Client: A single tyrosine, the only aromatic residue at this site, sits on a helical patch otherwise made of leucines, arginines and small polar residues. The target is the RNA polymerase sigma-70 region 2 domain-containing protein from unclassified Nocardioides.
Target sequence: MSTVDASRGAKPDADLLLCLAETAPGPDRVRLERQVVRLHKMMARDIARCYVPLGVEQGRATRLALAALLRAVRTYDHSIRLDFERYATSLIQLELSRSLQSR
The binder is an 83-residue helical minibinder.
Starting binder sequence: SEEEEEEEEERERLRREMREALEELSDFGLEDEAPPVEEWVRSGDDERLIELFARAMQSMDEEEAERLERLYIRVVVLASRLA

The predicted pose of the binder on its target:
């Protein structure tokens, strides 16, 4: 993790961006939150792809994963002892698994 | 050593917190579906955890599902620290 974290240090840290969004005026808050979503869209799509062979239709899997990502951005609590990517992954996986249970 | 004892005490505390979190499943009628804490710690089987919560949430209204999701996140945090 440490060497990967060092190479990722050139990218904005999601935890930092969401911390800044917390105290920003409304338009700046929305902009920062949208930036976090953009930075993690590929991650969400990669997770969604894992559920297509399990029976979730591809377009639906992507839409559910992106919706869960947006919700993770809006609900992330900085006091939680889980970094944002782990939190978002957990919520995305839960939402996709819920889609499987409704079948 | 003192450091080893502190680490063992911390892991025991985390196991107790995990047990308490899983016991809260009884508030949702799910106490019989969760495996013992020691099995979660030993196996690290996140898929069974996800499936348990996902299946339960499908039968709940939005408010109850949100409460169960918060419990799920607590369990995820504790499992991460115990790993």
């Amino acid at each position: 993790m440490s060497t990967v974290d060092a190479s990722r240090g050139a990218k904005p840290d999601a935890d930092l961006l969401l911390c800044l969004a917390e105290t920003a005026p409304g338009p700046d808050r929305v902009r920062l939150e949208r930036q976090v979503v953009r930075l993690h869209k590929m991650m969400a799509r990669d997770i969604a792809r894992c559920y297509v062979p399990l029976g979730v239709e591809q377009g639906r899997a992507t839409r559910l994963a992106l919706a869960a990502l947006l919700r993770a951005v809006r609900t992330y609590d900085h006091s939680i002892r889980l970094d944002f990517e782990r939190y978002a992954t957990s919520l995305i996986q839960l939402e996709l698994s819920r889609s499987l249970q409704s079948r | 050593s003192e450091e080893e004892e502190e680490e063992e005490e911390e892991r025991e505390r985390l196991r107790r917190e995990m047990r308490e979190a899983l016991e809260e499943l009884s508030d949702f009628g799910l106490e019989d579906e969760a495996p013992p804490v020691e099995e979660w710690v030993r196996s690290g089987d996140d898929e069974r955890l996800i499936e348990l919560f996902a299946r339960a949430m499908q039968s709940m209204d939005e408010e109850e599902a949100e409460r169960l999701e918060r419990l799920y996140i607590r369990v995820v945090v504790l499992a991460s620290r115990l790993a």
What meets that tyrosine, and what surrounds it?

Consultant: The tyrosine is Y87 of the target, and the binder's I73 rests on it and on L91. Two binder helices do the work. On helix 4, E69 forms a salt bridge with target R71, Y72 hydrogen-bonds to the backbone of S90, V77 covers L82, and S80 hydrogen-bonds to R86. On helix 3, I50, A54, R55, M57 and Q58 run along Q93, L94, S97, R98 and Q101. Structures and outcomes here are all computed, not measured: each verdict on binding reflects how favorably a structure prediction model rates the interface.

Client: The first design has two changes on helix 3: A to E at position 54 and M to F at position 57. What do the old residues do?

Consultant: A54 is a small contact against S97 and R98 of the target, while M57 lies on L94 and R98. With both changes, the design is predicted to diminish binding greatly, so the start remains the running best. The model finds no placement it trusts, so new contacts can't be read. A likely reason is size: both new side chains are bulkier, and A54 sits close to the target.

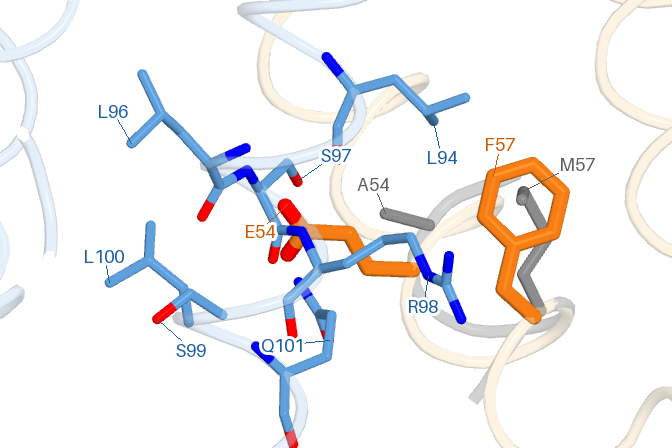
A to E at position 54 and M to F at position 57, laid onto the earlier pose near target L94, S97, R98 and Q101, with old side chains gray, new ones orange and target residues blue. Only one of the repeated predictions is pictured each time, with dashes for its possible hydrogen bonds; the description keeps to bonds found in a majority of the models.

Client: Now helix 4, with Y to L at position 72 and V to F at position 77.

Consultant: Y72 combines its hydrogen bond to the backbone of S90 with contact on S90 and L94, and V77 sits against L82. The modelled interaction gets much weaker, and neither change is kept. Again no reliable placement emerges. Leucine cannot make the side-chain hydrogen bond that tyrosine makes, which may contribute, but the pair doesn't show which change costs more.

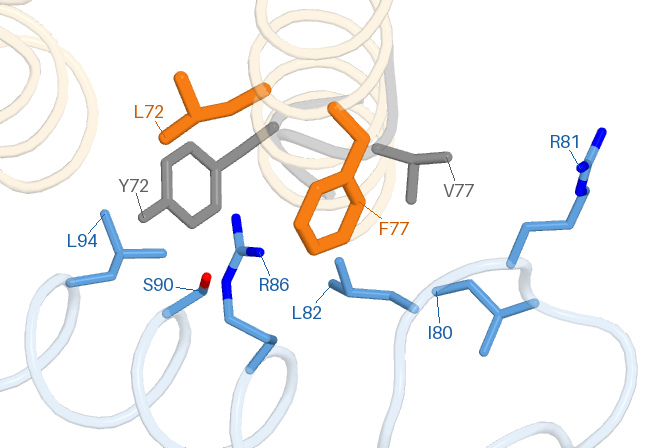
Y to L at position 72 and V to F at position 77, laid onto the earlier pose near target L82, R86, S90 and L94.

Client: What about F to M at position 53 together with A to S at position 54?

Consultant: F53 only grazes the target's L94, and A54 has the contacts with S97 and R98 already described. This design is expected to reduce affinity severely, so the running best stands. The model commits to no binding pose. The changes look modest on paper, and the old contacts alone don't explain so large a loss.

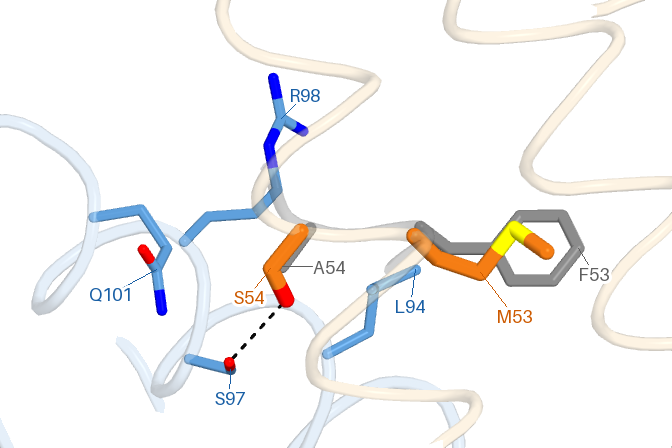
F to M at position 53 and A to S at position 54, near target L94, S97, R98 and Q101.

Client: The next design returns to the residue over Y87: I to M at position 73, with R to K at position 55.

Consultant: R55 lies against Q101, and I73 covers Y87 and L91. Binding is predicted to drop sharply, and the running best is unchanged. Yet the contacts survive: K55 still reaches Q101, and M73 touches Y87, L91 and also S90. What is new is the binder's E69 lying close to the target's E95. Repulsion between those two negative charges may be part of the cost.

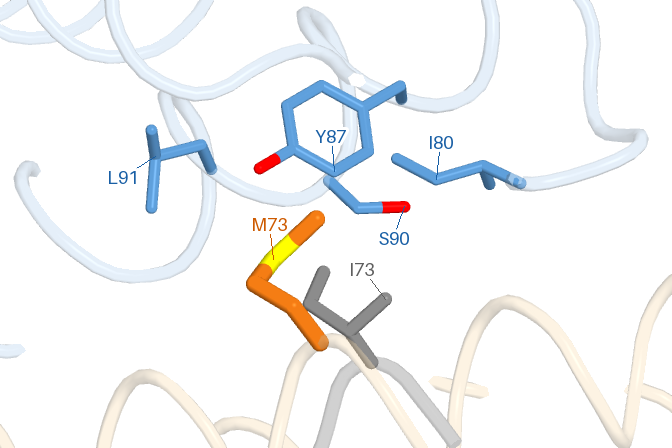
I to M at position 73, beside target Y87, S90 and L91.

Client: And A to Q at position 54 with E to W at position 69?

Consultant: E69 makes the salt bridge with R71 and also lies along L91 and L94; A54 is the small residue by S97 and R98. The modelled interaction becomes far weaker, and both changes are dropped. No dependable pose is left to inspect. Tryptophan carries no charge to pair with R71, a plausible loss, though the larger side chain at 54 could matter as much.

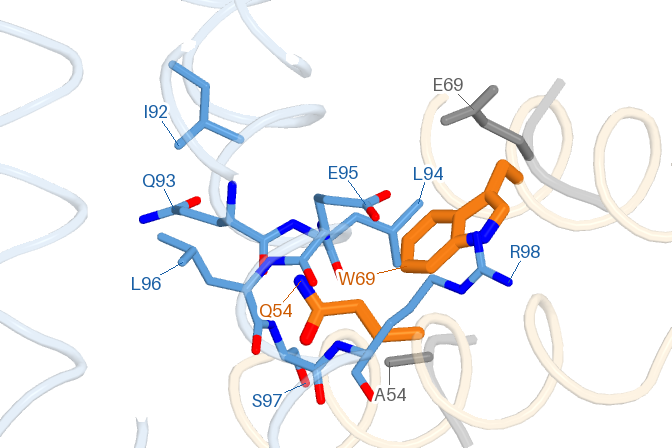
E to W at position 69 and A to Q at position 54, laid onto the earlier pose near target L91's neighbors I92, Q93 and L94, and S97 and R98.

Client: Then R to E at position 55 and V to T at position 77.

Consultant: R55 rests on Q101 and V77 on L82. The design is predicted to diminish binding plainly, if less drastically than the earlier ones, and the running best holds. E55 now scarcely reaches Q101, while T77 touches both R81 and L82 of the target. Elsewhere, the binder's E17 gains a salt bridge with target R81. That new bridge evidently doesn't compensate, and the weakened contact at 55 is one possible reason.

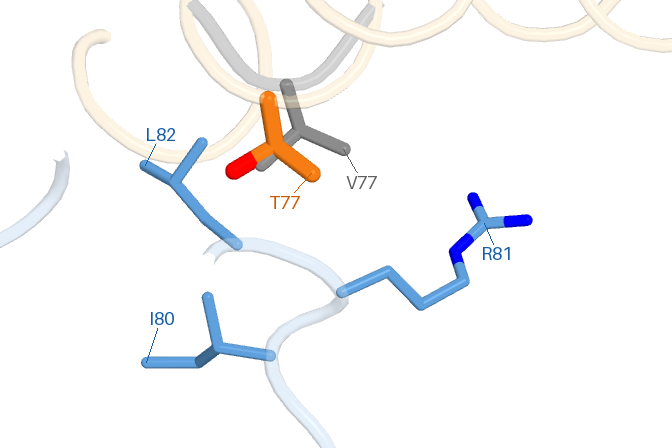
V to T at position 77, near target I80, R81 and L82.

Client: Two isoleucines come next: E to I at position 51 and M to I at position 57.

Consultant: E51 barely meets S97 and Q101, whereas M57 has firm contact with L94 and R98. Affinity is expected to fall heavily, so neither is carried forward. The binder also settles in a different pose, with I51 against R71 and T75 and I57 against S90 and L94. Because the whole arrangement shifts, the loss can't be traced to a single contact.

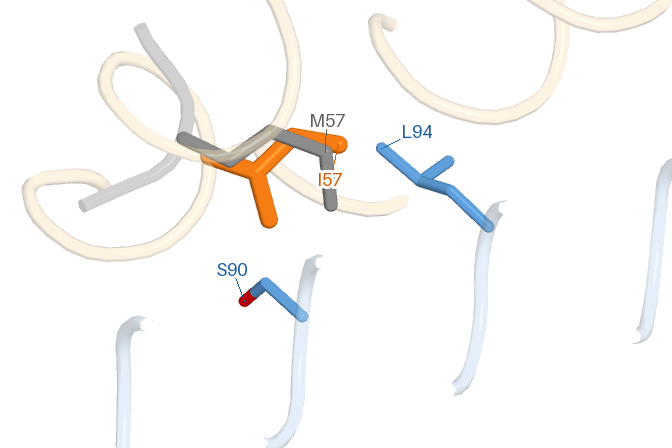
M to I at position 57, with the old binder laid onto the new pose, near target S90 and L94.

Client: What if large aromatics go in, E to Y at position 51 and S to W at position 80?

Consultant: E51 has only that marginal contact, and S80 hydrogen-bonds to R86. Binding is predicted to weaken greatly; the running best stays put. Y51 does reach Q101, and W80 spreads over L82 and R86, but R55 loses its hold on Q101. The added bulk may be displacing neighbors that already fit.

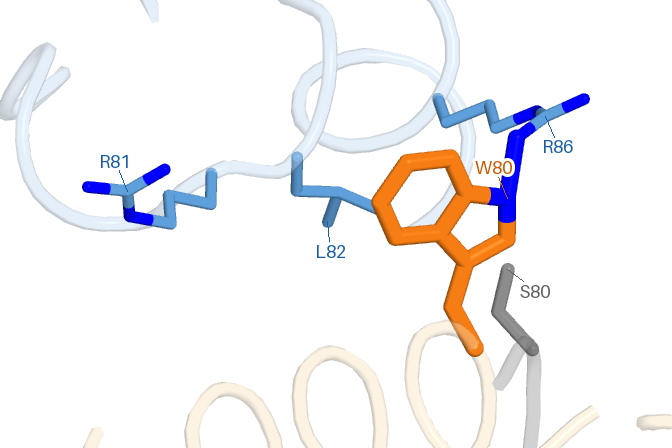
S to W at position 80, near target R81, L82 and R86.

Client: The following design has F to Y at position 53 and R to N at position 55.

Consultant: F53 skims L94, and R55 lies on Q101. The modelled interaction is much weaker, and the changes are set aside. The model offers no trustworthy pose. Asparagine is shorter than arginine and uncharged, so it may not cover Q101 as well, but the tyrosine's share is unknown.

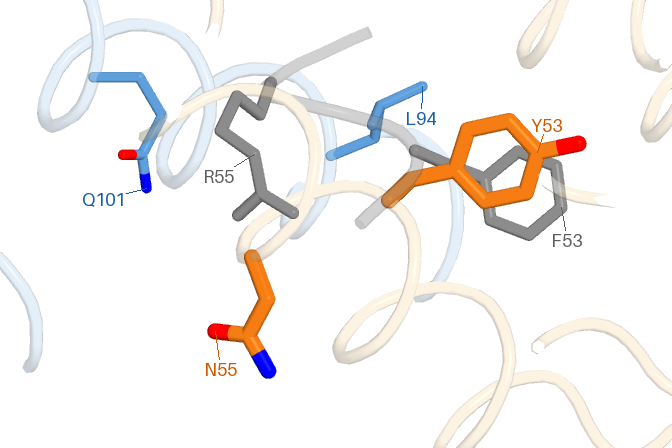
F to Y at position 53 and R to N at position 55, near target L94 and Q101.

Client: Now two changes away from the contact surface: P to E at position 35, on helix 2, and E to P at position 47, near the start of helix 3.

Consultant: Neither old residue has a steady contact with the target. The pair is predicted to boost binding clearly, and both changes carry forward into a new running best. The new residues don't touch the target steadily either, so direct contacts don't explain the gain. An effect on the binder's own fold is plausible, since proline is often tolerated near the start of a helix and disruptive further in.

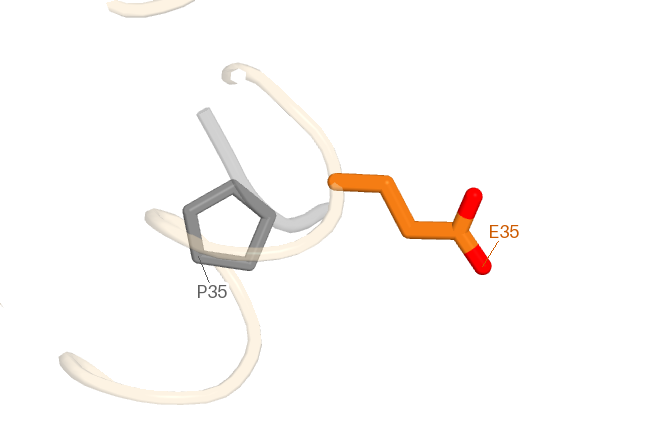
P to E at position 35, with no target residue close enough to be drawn.

Client: On that background, R to F at position 55 and Q to E at position 58?

Consultant: R55 covers Q101, and Q58 hydrogen-bonds to R98 while touching R98 and Q101. The design is expected to reduce affinity strongly, and the running best remains. On paper the contacts look good: F55 still lies on Q101, and E58 forms a salt bridge with R98. They don't explain the result, which warns against judging a change by one attractive charge pair.

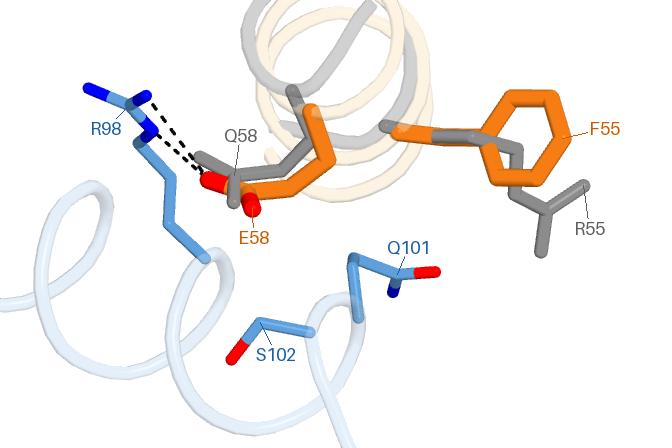
R to F at position 55 and Q to E at position 58, near target R98, Q101 and S102.

Client: And Q to W at position 58 with I to L at position 73?

Consultant: Q58 has the R98 and Q101 contacts just described, and I73 sits on Y87 and L91. The prediction is a large loss of binding, so nothing changes in the running best. No confident placement can be read. Tryptophan is much larger than glutamine and lacks its amide, which may disturb this polar corner; leucine's part can't be separated.

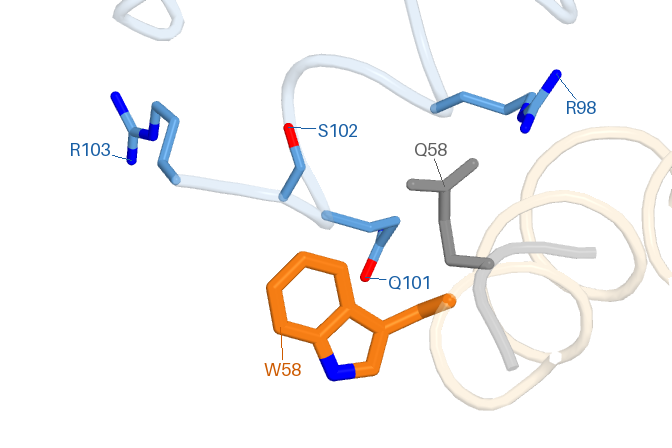
Q to W at position 58, near target R98, Q101, S102 and R103.

Client: Next come neighbors on helix 3: I to A at position 50 and E to M at position 51.

Consultant: I50 rests on Q93 and L94, and E51 makes only faint contact with S97 and Q101. The modelled interaction gets clearly stronger, and both changes join the running best. A50 keeps Q93 but gives up L94, while M51 now lies on S97 and L100. Q58 hydrogen-bonds to the backbone of Q101, and Y72 to that of S90, with V76 also against S90. Methionine's greasy side chain suits L100 better than a charged glutamate would, a likely contributor, though the two changes are untested apart.

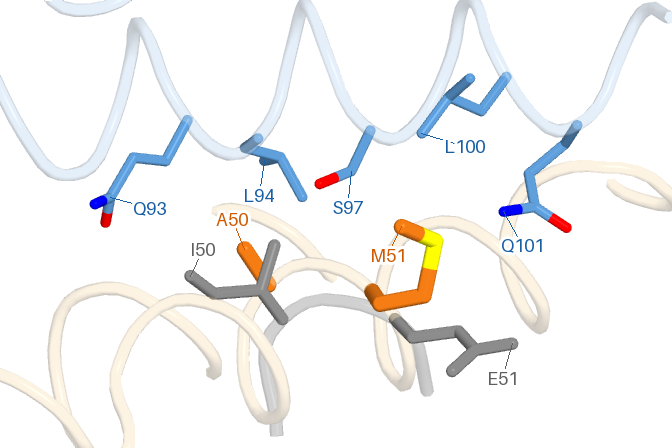
I to A at position 50 and E to M at position 51, near target Q93, L94, S97, L100 and Q101.

Client: Then Q to S at position 58 and V to T at position 77.

Consultant: Q58 now has its bond to the backbone of Q101, and V77 touches I80 and L82. Predicted binding is essentially unchanged, so the running best is kept as it is. S58 still touches Q101 but without the hydrogen bond, and T77 meets R81 and L82. Serine and threonine are both small, which may be why the surface accepts them.

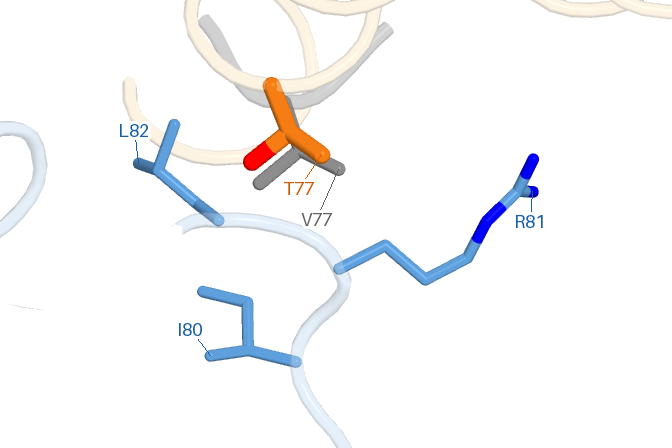
V to T at position 77, near target I80, R81 and L82.

Client: What of R to I at position 55 with Q to V at position 58?

Consultant: Both old residues lie on Q101, and Q58 also bonds to its backbone. This pair is predicted to diminish binding severely and is not kept. I55 and V58 still touch Q101, and M51 now does too, so contact alone isn't enough. Losing the hydrogen bond is a weak explanation, because S58 loses it at little cost. Placing two greasy side chains beside a polar glutamine is a likelier one.

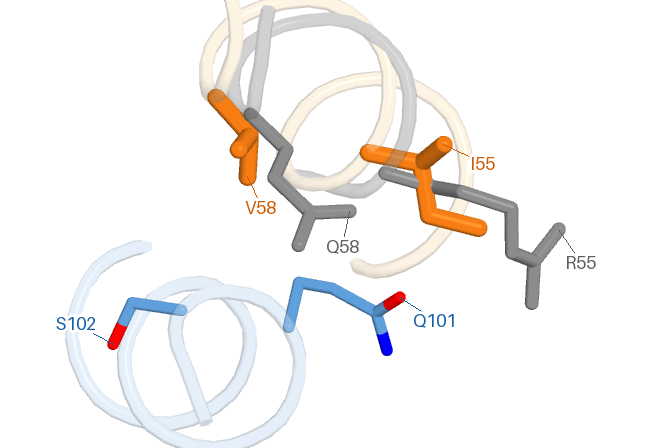
R to I at position 55 and Q to V at position 58, near target Q101 and S102.

Client: And E to P at position 5, on helix 1, with V to T at position 77?

Consultant: E5 has no steady target contact; V77 covers I80 and L82. Affinity is expected to stay about level, and the running best doesn't move. P5 also stays clear of the target, and T77 keeps L82. S80 loses its hydrogen bond to R86 while V76 gains contact with R86, which may offset it. As threonine at 77 holds level here and beside S58, the earlier loss alongside E55 points more toward the glutamate, though the background differed.

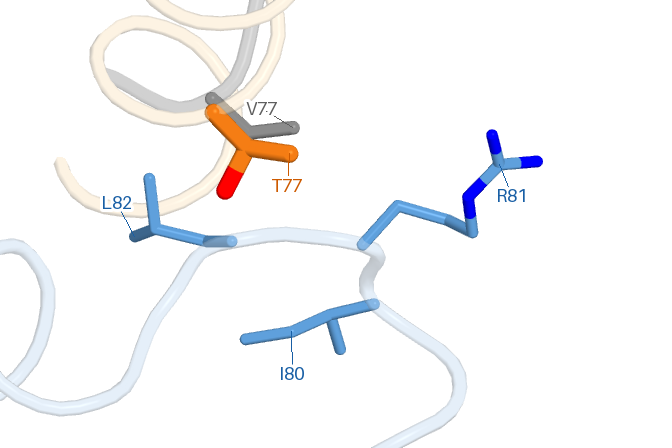
V to T at position 77, in the design that also changes position 5, near target I80, R81 and L82.

Client: Then D to G at position 46 and R to K at position 55.

Consultant: D46 scarcely touches Q93, and R55 lies on Q101. The modelled interaction comes out about equal, so the running best is retained. G46 is as marginal as before, and K55 has only slight contact with Q101. P47 picks up Q93, while the binder's R13 comes near the target's R81, two like charges. Lysine keeps arginine's positive charge, which may be why it is tolerated. That shifts suspicion for the earlier K55 loss toward M73, again on a different background.

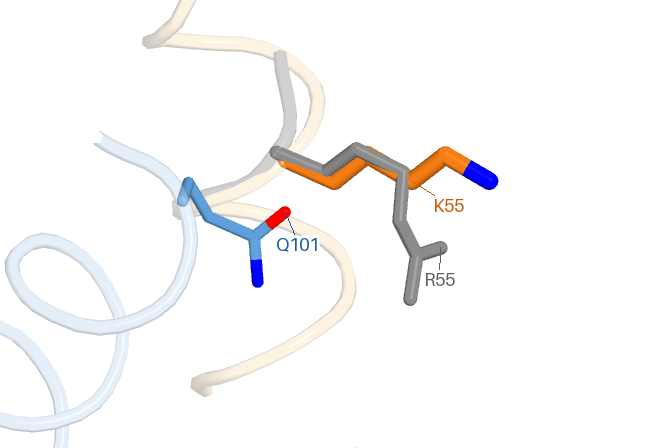
R to K at position 55, near target Q101.

Client: So which design is the overall best?

Consultant: It is the running best carrying E35, P47, A50 and M51, and its predicted binding is far stronger than the start's.
Final binder sequence: SEEEEEEEEERERLRREMREALEELSDFGLEDEAEPVEEWVRSGDDPRLAMLFARAMQSMDEEEAERLERLYIRVVVLASRLA

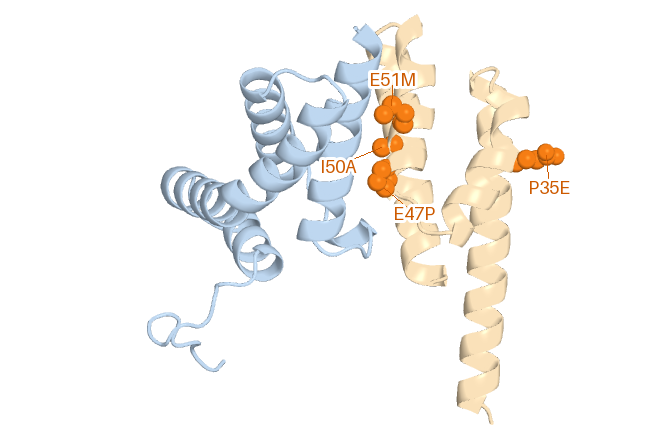
The whole final complex, with the target pale blue, the binder pale orange and the side chains that differ from the start shown as orange spheres.

Client: What does this target want from a binder?

Consultant: The predictions favor two helices with different jobs. On helix 4, they favor keeping I73 over Y87 and L91, since methionine and leucine both appear in losing pairs. Y72 suits S90 and L94, and an acid at 69 suits R71. Position 77 accepts valine or threonine, but phenylalanine there and tryptophan at 80 fall in losing designs, so small side chains look safer.

On helix 3, the best design has alanine at 50 and methionine at 51, facing Q93, S97 and L100; isoleucine and tyrosine at 51 both lose, each with a partner change. A54 is best left small: serine, glutamine and glutamate all lose in pairs. M57 is also best kept. Near Q101, a positive side chain at 55 is favored, and glutamine or serine at 58.

What to avoid is bulk where the fit is already close, and greasy or acidic replacements at 55 and 58, even when they appear to keep their contacts. Most of these changes were paired, so the blame is shared. And positions 35 and 47 are a reminder that residues away from the target can matter to the prediction too.